# Editing a nanobody against a YdeI/OmpD-associated protein

A glutamate flanked by a leucine and a lysine sits midway along a helical stretch of the target, a YdeI/OmpD-associated family protein from an unclassified Zunongwangia. The surrounding site mixes charged and nonpolar side chains.

Target sequence, possibly one domain of the protein: MLKYVAEATANQKLGAIVKPEISKQLILPPELKDLFKKDEELKKDFAKLPDCKQREYGEYIIEAKKESTKQRRLEKIIPLIKKGVGLNDHYRKT

Starting nanobody (VHH): QVQLVESGGGLVQVGGSLRLSCVVSGSDFKYARIGWYRQAPGKRREMVADINRLDKTEYAGSVKGRFTISRDNAKKTSYLQMNNVKPEDTGVYYCRLTYLGDYWGQGTQVTVSS

In silico complex, binder last:
């Protein structure tokens, strides 16, 4: 799934560019970047999620206006990411 | 079930040092925020020190420069190093874990004597 400039740049060098119509890019908030820097396994779990779920998590953190709300939301999503589910999934623990 | 067990309390002379420990079980400790609180008789429980999952620390003004909070994720343990203790540091010290809930230990008594 081509979402990043580096991959698009490689395709351009080959002269066979199909510029995907990617209207949305994943924006990873600093708080998630910092968490993933210290927890490689959690980063891998996040990367396995479909792009739409990754985007939902990123937006959920960005939407928080207060630092306390951001931290509470980060706390909530960690176990969901580890389970491989999205923010709005009603998946039961198995 | 999450369990927190404090230890290391006791009698310490003014100006002395004491290290408190909080051992946690039943939680994914490395993602938790850990706090130390204290309560003197007749007073509200107050925050003393806090450390988040990224090791960022905060301290009450009354203990800043004297107390140090730390965590060891491998041992699921938080430490509160208390240096240069004062009589006002006397009280019951509680460990608090915040991750998917809010959990408290039973407390450990610290008594500063002159």
């Amino acid at each position: 799934m081509l979402k990043y400039v580096a991959e698009a740049t490689a395709n351009q060098k080959l002269g066979a560019i199909v510029k995907p119509e990617i209207s949305k890019q994943l924006i990873l908030p600093p708080e998630l970047k910092d968490l993933f820097k210290k927890d490689e396994e959690l980063k891998k779990d996040f990367a396995k999620l479909p792009d739409c779920k990754q985007r939902e998590y990123g937006e959920y953190i960005i939407e928080a206006k207060k630092e306390s709300t951001k931290q509470r939301r980060l706390e909530k999503i960690i176990p969901l990411i580890k389970k491989g589910v999205g923010l709005n999934d009603h998946y039961r623990k198995t | 079930q999450v369990q927190l067990v404090e230890s290391g309390g006791g009698l310490v002379q003014v100006g002395g040092s004491l290290r408190l420990s909080c051992v946690v079980s039943g939680s994914d400790f490395k993602y938790a925020r850990i706090g130390w609180y204290r309560q003197a008789p007749g007073k509200r429980r107050e925050m003393v020190a806090d450390i988040n999952r990224l090791d960022k620390t905060e301290y009450a003004g009354s203990v800043k420069g004297r107390f140090t909070i730390s965590r060891d994720n491998a041992k699921k343990t938080s430490y509160l190093q208390m240096n240069n203790v004062k009589p006002e540091d006397t009280g019951v010290y509680y460990c608090r874990l915040t991750y998917l809930g809010d959990y408290w230990g039973q407390g450990t008594q610290v008594t500063v004597s002159s």

All structures and effects described here are computed predictions of the interface, not measurements. Numbering runs sequentially along each chain, with no antibody scheme. Each mutant is made from and compared with the best design so far, called the parent.

## CDR2 and CDR3

R53→M on the binder's CDR2 raises predicted binding over the starting design, which cannot be placed reliably on the target. Binder M53 rests against target L74, E75 and I78. A flexible, uncharged side chain plausibly suits the two nonpolar residues better than arginine does. The edit is carried forward.

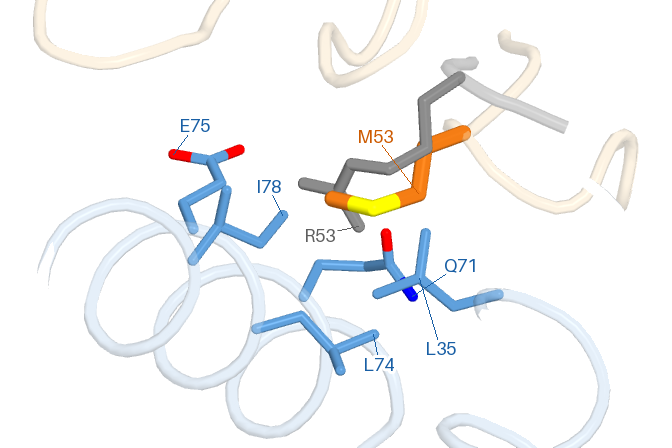
R53→M near target L74, E75 and I78, with the old side chain in gray, the new one in orange and target residues in blue. The close-ups each come from a single predicted structure, whose polar contacts are dashed; the description keeps to bonds found in a majority of the models.

For L54→F/L100→F, the predicted verdict is much worse binding. In the parent, binder L54 nestles among target E31, D34, L35 and L74, while binder L100 only grazes target P79. The mutant has no dependable placement. An aromatic ring may be too bulky at position 54, but the two edits cannot be separated.

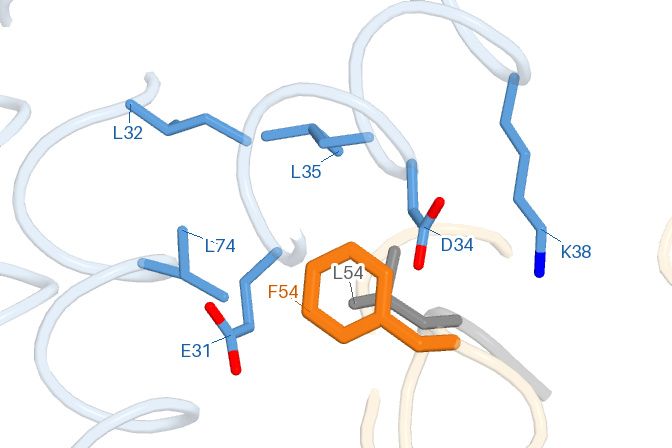
L54→F among target E31, D34, L35 and L74.

## Around target Q71 and E75

R33→L/T98→H is worth a look, because it improves predicted binding. Both old side chains only brush target E75. Now binder L33 in CDR1 lies against target Q71, and binder H98 in CDR3 hydrogen-bonds to target E75, probably helped by histidine's longer reach. The backbones of binder Y31 and M53 also gain hydrogen bonds to target Q71, although binder D28 loses its salt bridge with target K82. This mutant becomes the parent.

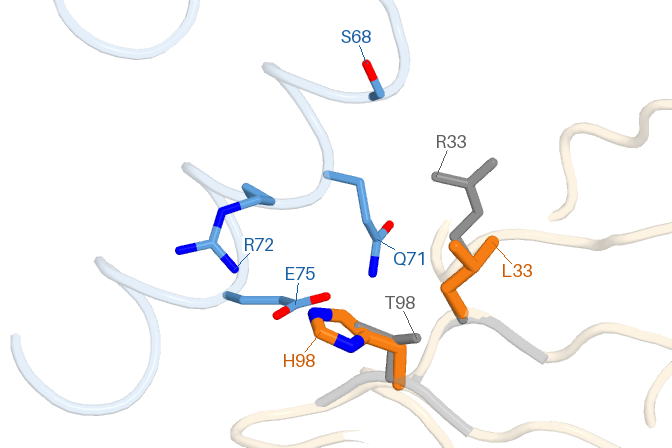
R33→L/T98→H beside target Q71, R72 and E75.

The L54→Q/Y99→R mutant's predicted engagement with the target fades sharply. The parent's L54 fits against target L35, L74 and their acidic neighbours, and its Y99 leans on target E75, whereas the mutant finds no convincing position. Lost nonpolar surface at either place could be responsible, and both edits are dropped.

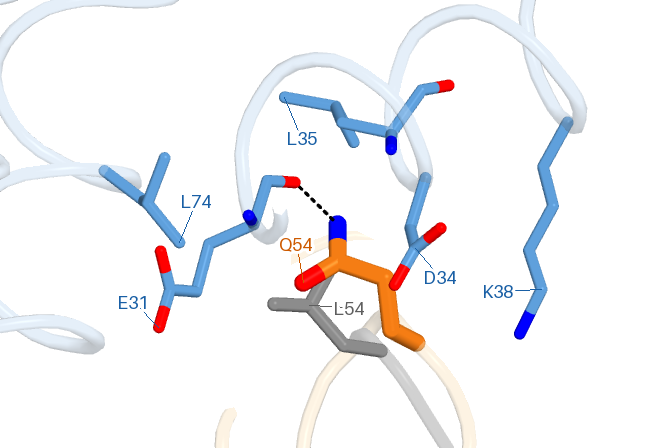
L54→Q among target E31, D34, L35 and L74.

Y31→H/M53→S sends predicted binding far below the parent's. Binder Y31 ordinarily contacts target L35, D39, I78 and K82 and hydrogen-bonds to D39, while binder M53 covers target Q71, L74, E75 and I78. No trustworthy arrangement emerges for the mutant. Serine is probably too short to replace methionine's packing, though neither edit is isolated.

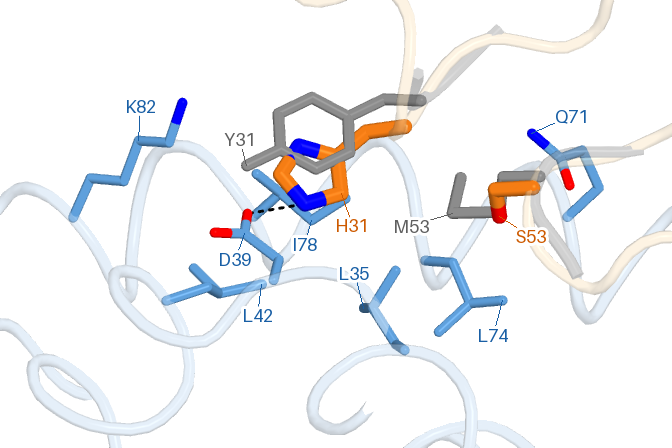
Y31→H/M53→S near target L35, D39, L74 and I78.

For Y99→H/L100→E, the computed verdict is much weaker binding. Binder H99 only skims target E75, where tyrosine lay against it, and binder E100 loses leucine's light touch there. The hydrogen bond from binder H98 to E75 also disappears. A new carboxylate near the target's glutamate may repel the loop.

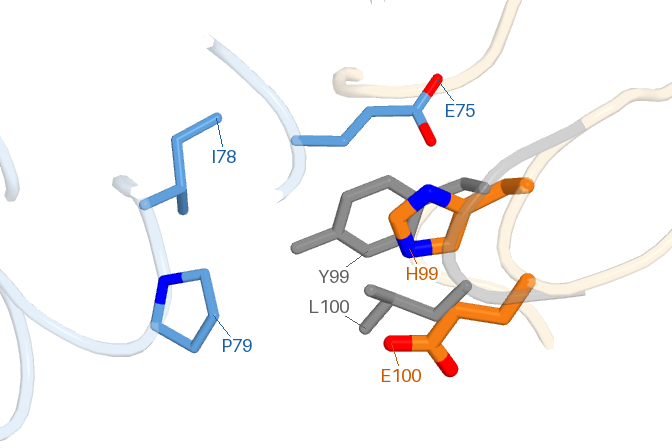
Y99→H/L100→E near target E75, I78 and P79.

Y99→F merits a look, because it leaves predicted binding about the same. Phenylalanine rests on target E75 as tyrosine does, suggesting that the hydroxyl contributes little. The parent keeps Y99.

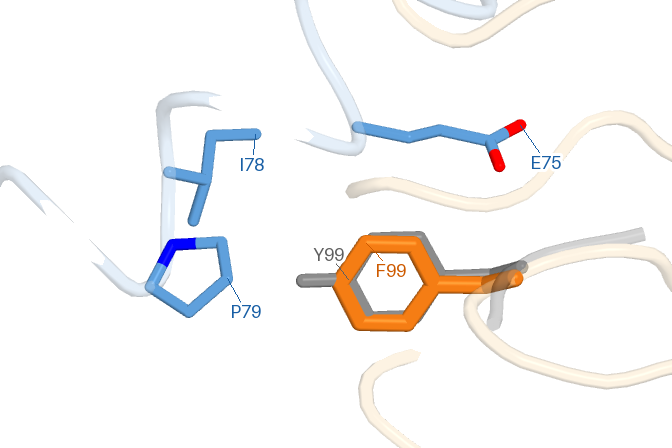
Y99→F beside target E75, I78 and P79.

## CDR1 and CDR3

The Y31→H/Y99→K mutant's modelled engagement falls steeply. Binder H31 preserves the hydrogen bonds to target D39 and Q71 and the contact with I78, but covers less of the target than tyrosine. Binder K99 makes no lasting contact, and binder H98 loses its bond to target E75. Opposite charge alone apparently cannot replace a ring lying on that glutamate.

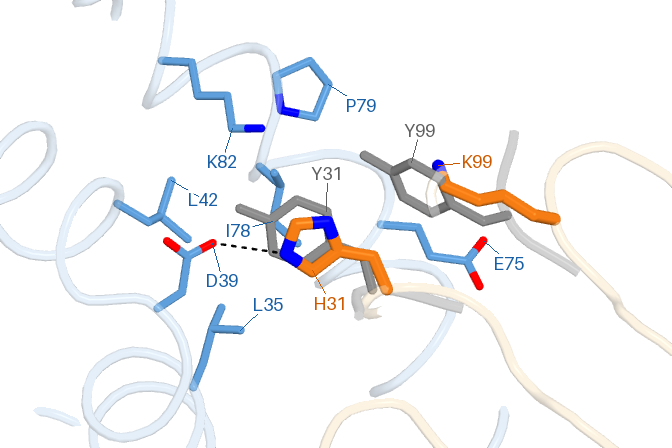
Y31→H/Y99→K near target D39, E75 and I78.

D28→Y/L100→A lowers predicted binding relative to the parent. Binder Y28 gives up aspartate's faint contact with target K82. Binder A100 gains a backbone hydrogen bond to target E75, but binder H98 loses its own, and binder M53 no longer lies against target Q71. The exchange seems unfavorable, and the parent stands.

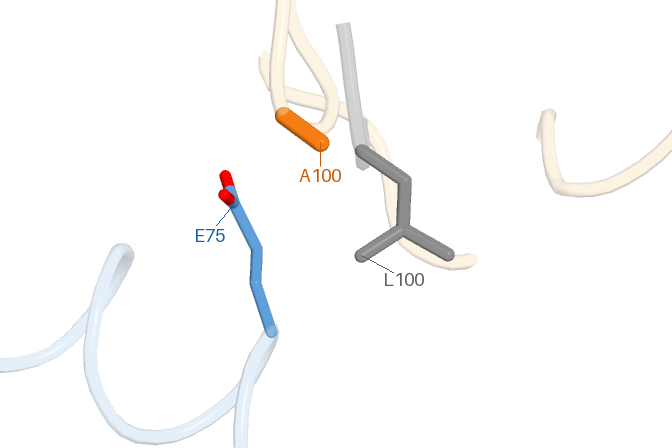
L100→A beside target E75.

For Y31→E, the verdict is a large predicted loss of binding, with no reliable placement. This single edit removes the ring that meets target L35 and I78. It would also put a negative charge near target D39, probably trading a hydrogen bond for repulsion.

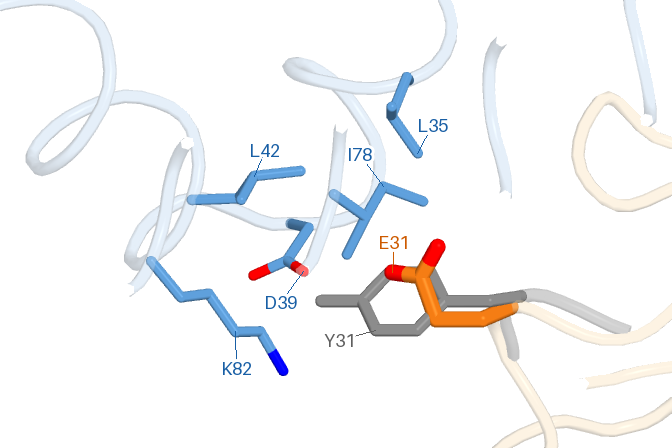
Y31→E, laid onto the parent's pose, near target L35, D39, I78 and K82.

Y31→Q deserves attention, because it greatly impairs predicted binding. The complex is again uncertain, although glutamine is neutral, so charge cannot explain both results. A flexible polar chain seems a poor substitute for a ring that both bonds to target D39 and rests on target I78.

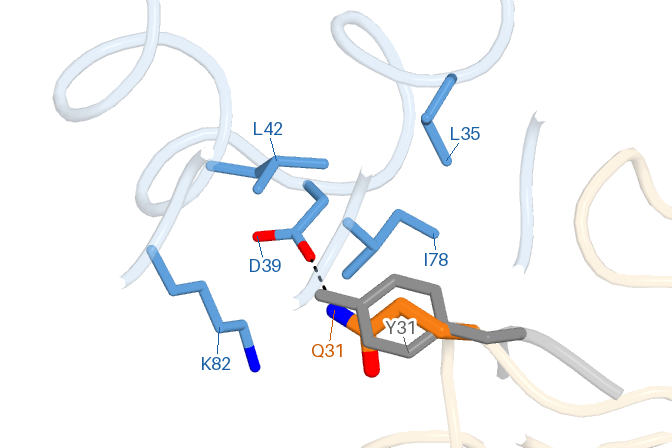
Y31→Q near target L35, D39, I78 and K82.

The L33→I/L100→D mutant's engagement is expected to weaken greatly. Binder I33 still meets target Q71, but binder D100 has no stable contact. Hydrogen bonds from binder M53 to target Q71 and from binder H98 to target E75 vanish, while one forms from binder Y31 to target K82. Repulsion between the new acid and E75 is plausible, though isoleucine's branching may also contribute.

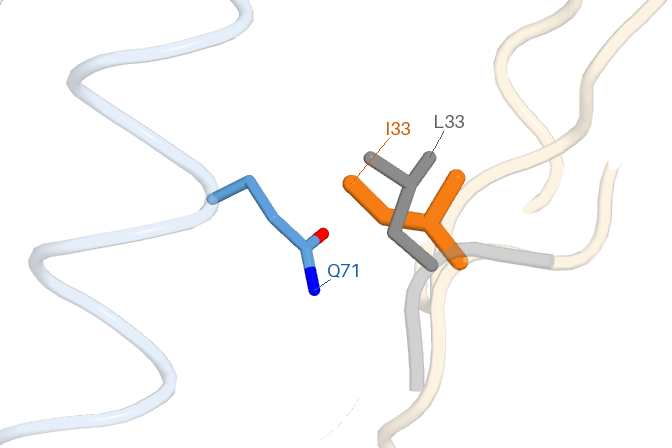
L33→I beside target Q71.

## The charged rim and binder positions 99 and 100

D55→G/Y99→V takes predicted binding far below the parent's and leaves the binder's position unresolved. The edits remove binder D55's salt bridge with target K38 and the ring that lies on target E75. Either loss could matter, and glycine may also loosen CDR2.

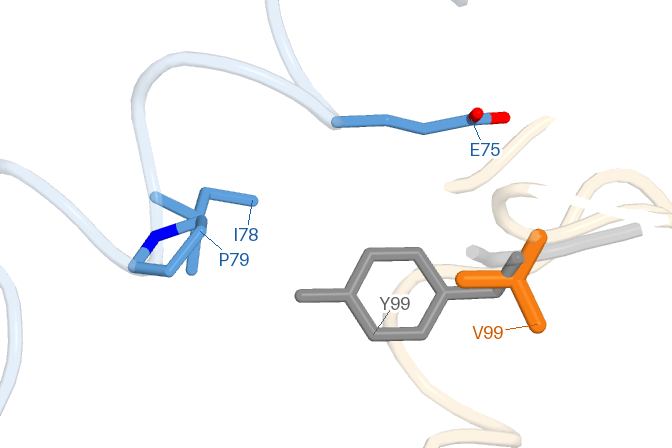
Y99→V near target E75, I78 and P79.

For L100→P, the modelled verdict is worse binding. Proline, like leucine, only grazes target E75, and binder Y31 gains a hydrogen bond to target K82. These contacts do not explain the decline, and the parent is retained.

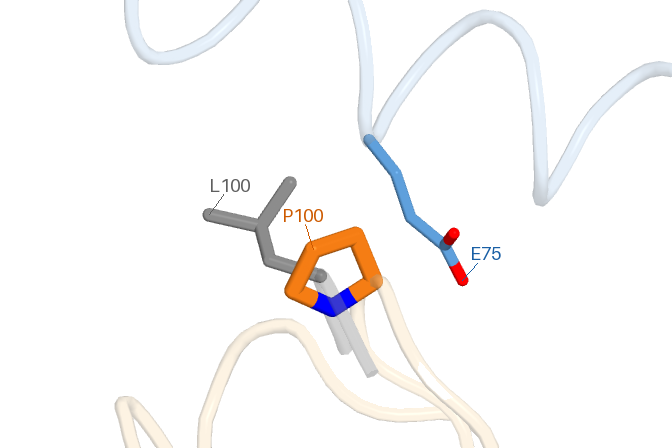
L100→P beside target E75.

K30→M/Y31→H is worth examining, because it improves predicted binding. Binder M30 lies against target D39, replacing lysine's salt bridge. Binder H31 keeps the hydrogen bond to D39, the backbone bond to target Q71 and the contact with target I78. Elsewhere, binder L100 settles onto target E75 and adds a backbone hydrogen bond, while binder M53 loses its packing against Q71.

Histidine is thus compatible with this site, at least beside M30, so the earlier losses with Y31→H may reflect its partner edits. Neither edit earns the credit alone, and both are carried forward.

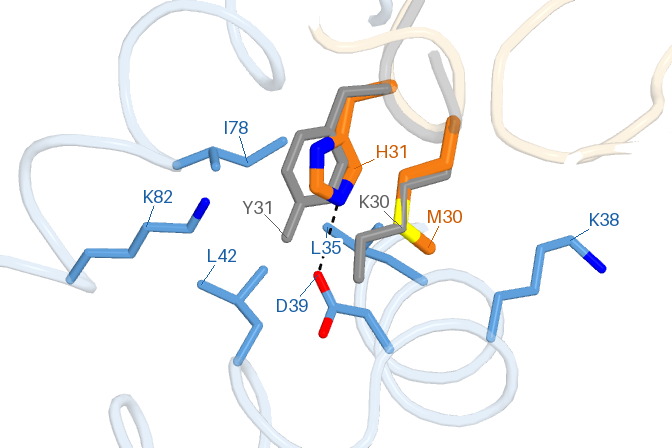
K30→M/Y31→H near target K38, D39 and I78.

The K56→T/L100→G mutant's predicted engagement drops sharply from the new parent's. Binder K56 lies along target E67 and forms a salt bridge with it, whereas threonine hardly reaches it. Binder G100 loses leucine's packing and backbone bond at target E75. Binder H98 loses its hold on target R72 and its bond to E75, although binder M53 regains packing against target Q71. Both loops probably contribute, and neither edit is kept.

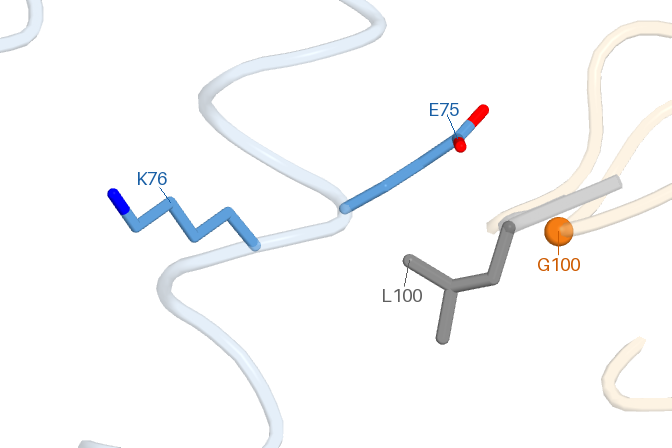
L100→G beside target E75 and K76.

## The whole interface

The best design carries K30→M/Y31→H/R33→L/R53→M/T98→H. Its predicted binding is far better than that of the starting nanobody, and its interface is modelled with confidence.

Final sequence: QVQLVESGGGLVQVGGSLRLSCVVSGSDFMHALIGWYRQAPGKRREMVADINMLDKTEYAGSVKGRFTISRDNAKKTSYLQMNNVKPEDTGVYYCRLHYLGDYWGQGTQVTVSS

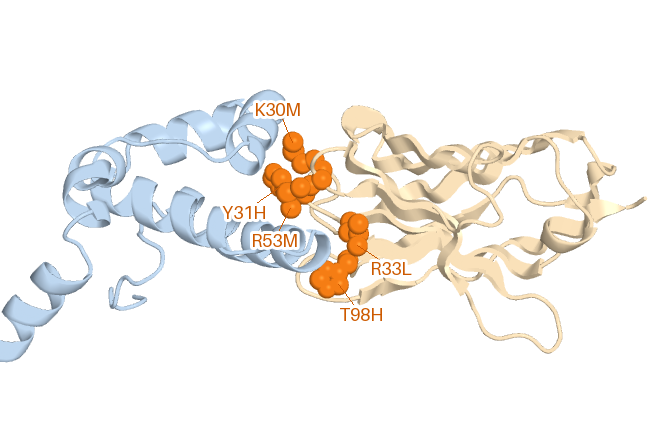
The final complex, with the target in pale blue, the binder in pale orange and side chains that differ from the start as orange spheres.

The predictions favor nonpolar side chains against target L35, L74 and I78, supplied by binder M53 and L54. Beside them, the best design keeps complementary charges, with binder D55 facing target K38 and binder K56 facing target E67.

In CDR1, they favor a ring at position 31 that can hydrogen-bond to target D39 while touching target I78: tyrosine, or better, histidine paired with binder M30. Target Q71 is held by binder L33 and by backbone hydrogen bonds from binder positions 31 and 53.

In CDR3, they favor surrounding target E75 with histidine at position 98, tyrosine or phenylalanine at 99 and leucine at 100. Every mutant seen to lose the hydrogen bond from binder H98 is predicted to bind worse.

The clearest choices to avoid in the binder are glutamate or glutamine at 31, proline at 100 and arginine at 53, each isolated by a single edit. Paired edits argue less firmly against serine at 53, phenylalanine or glutamine at 54, removing the charges at 55 or 56, basic side chains, histidine or valine at 99, and acidic, very small or aromatic residues at 100.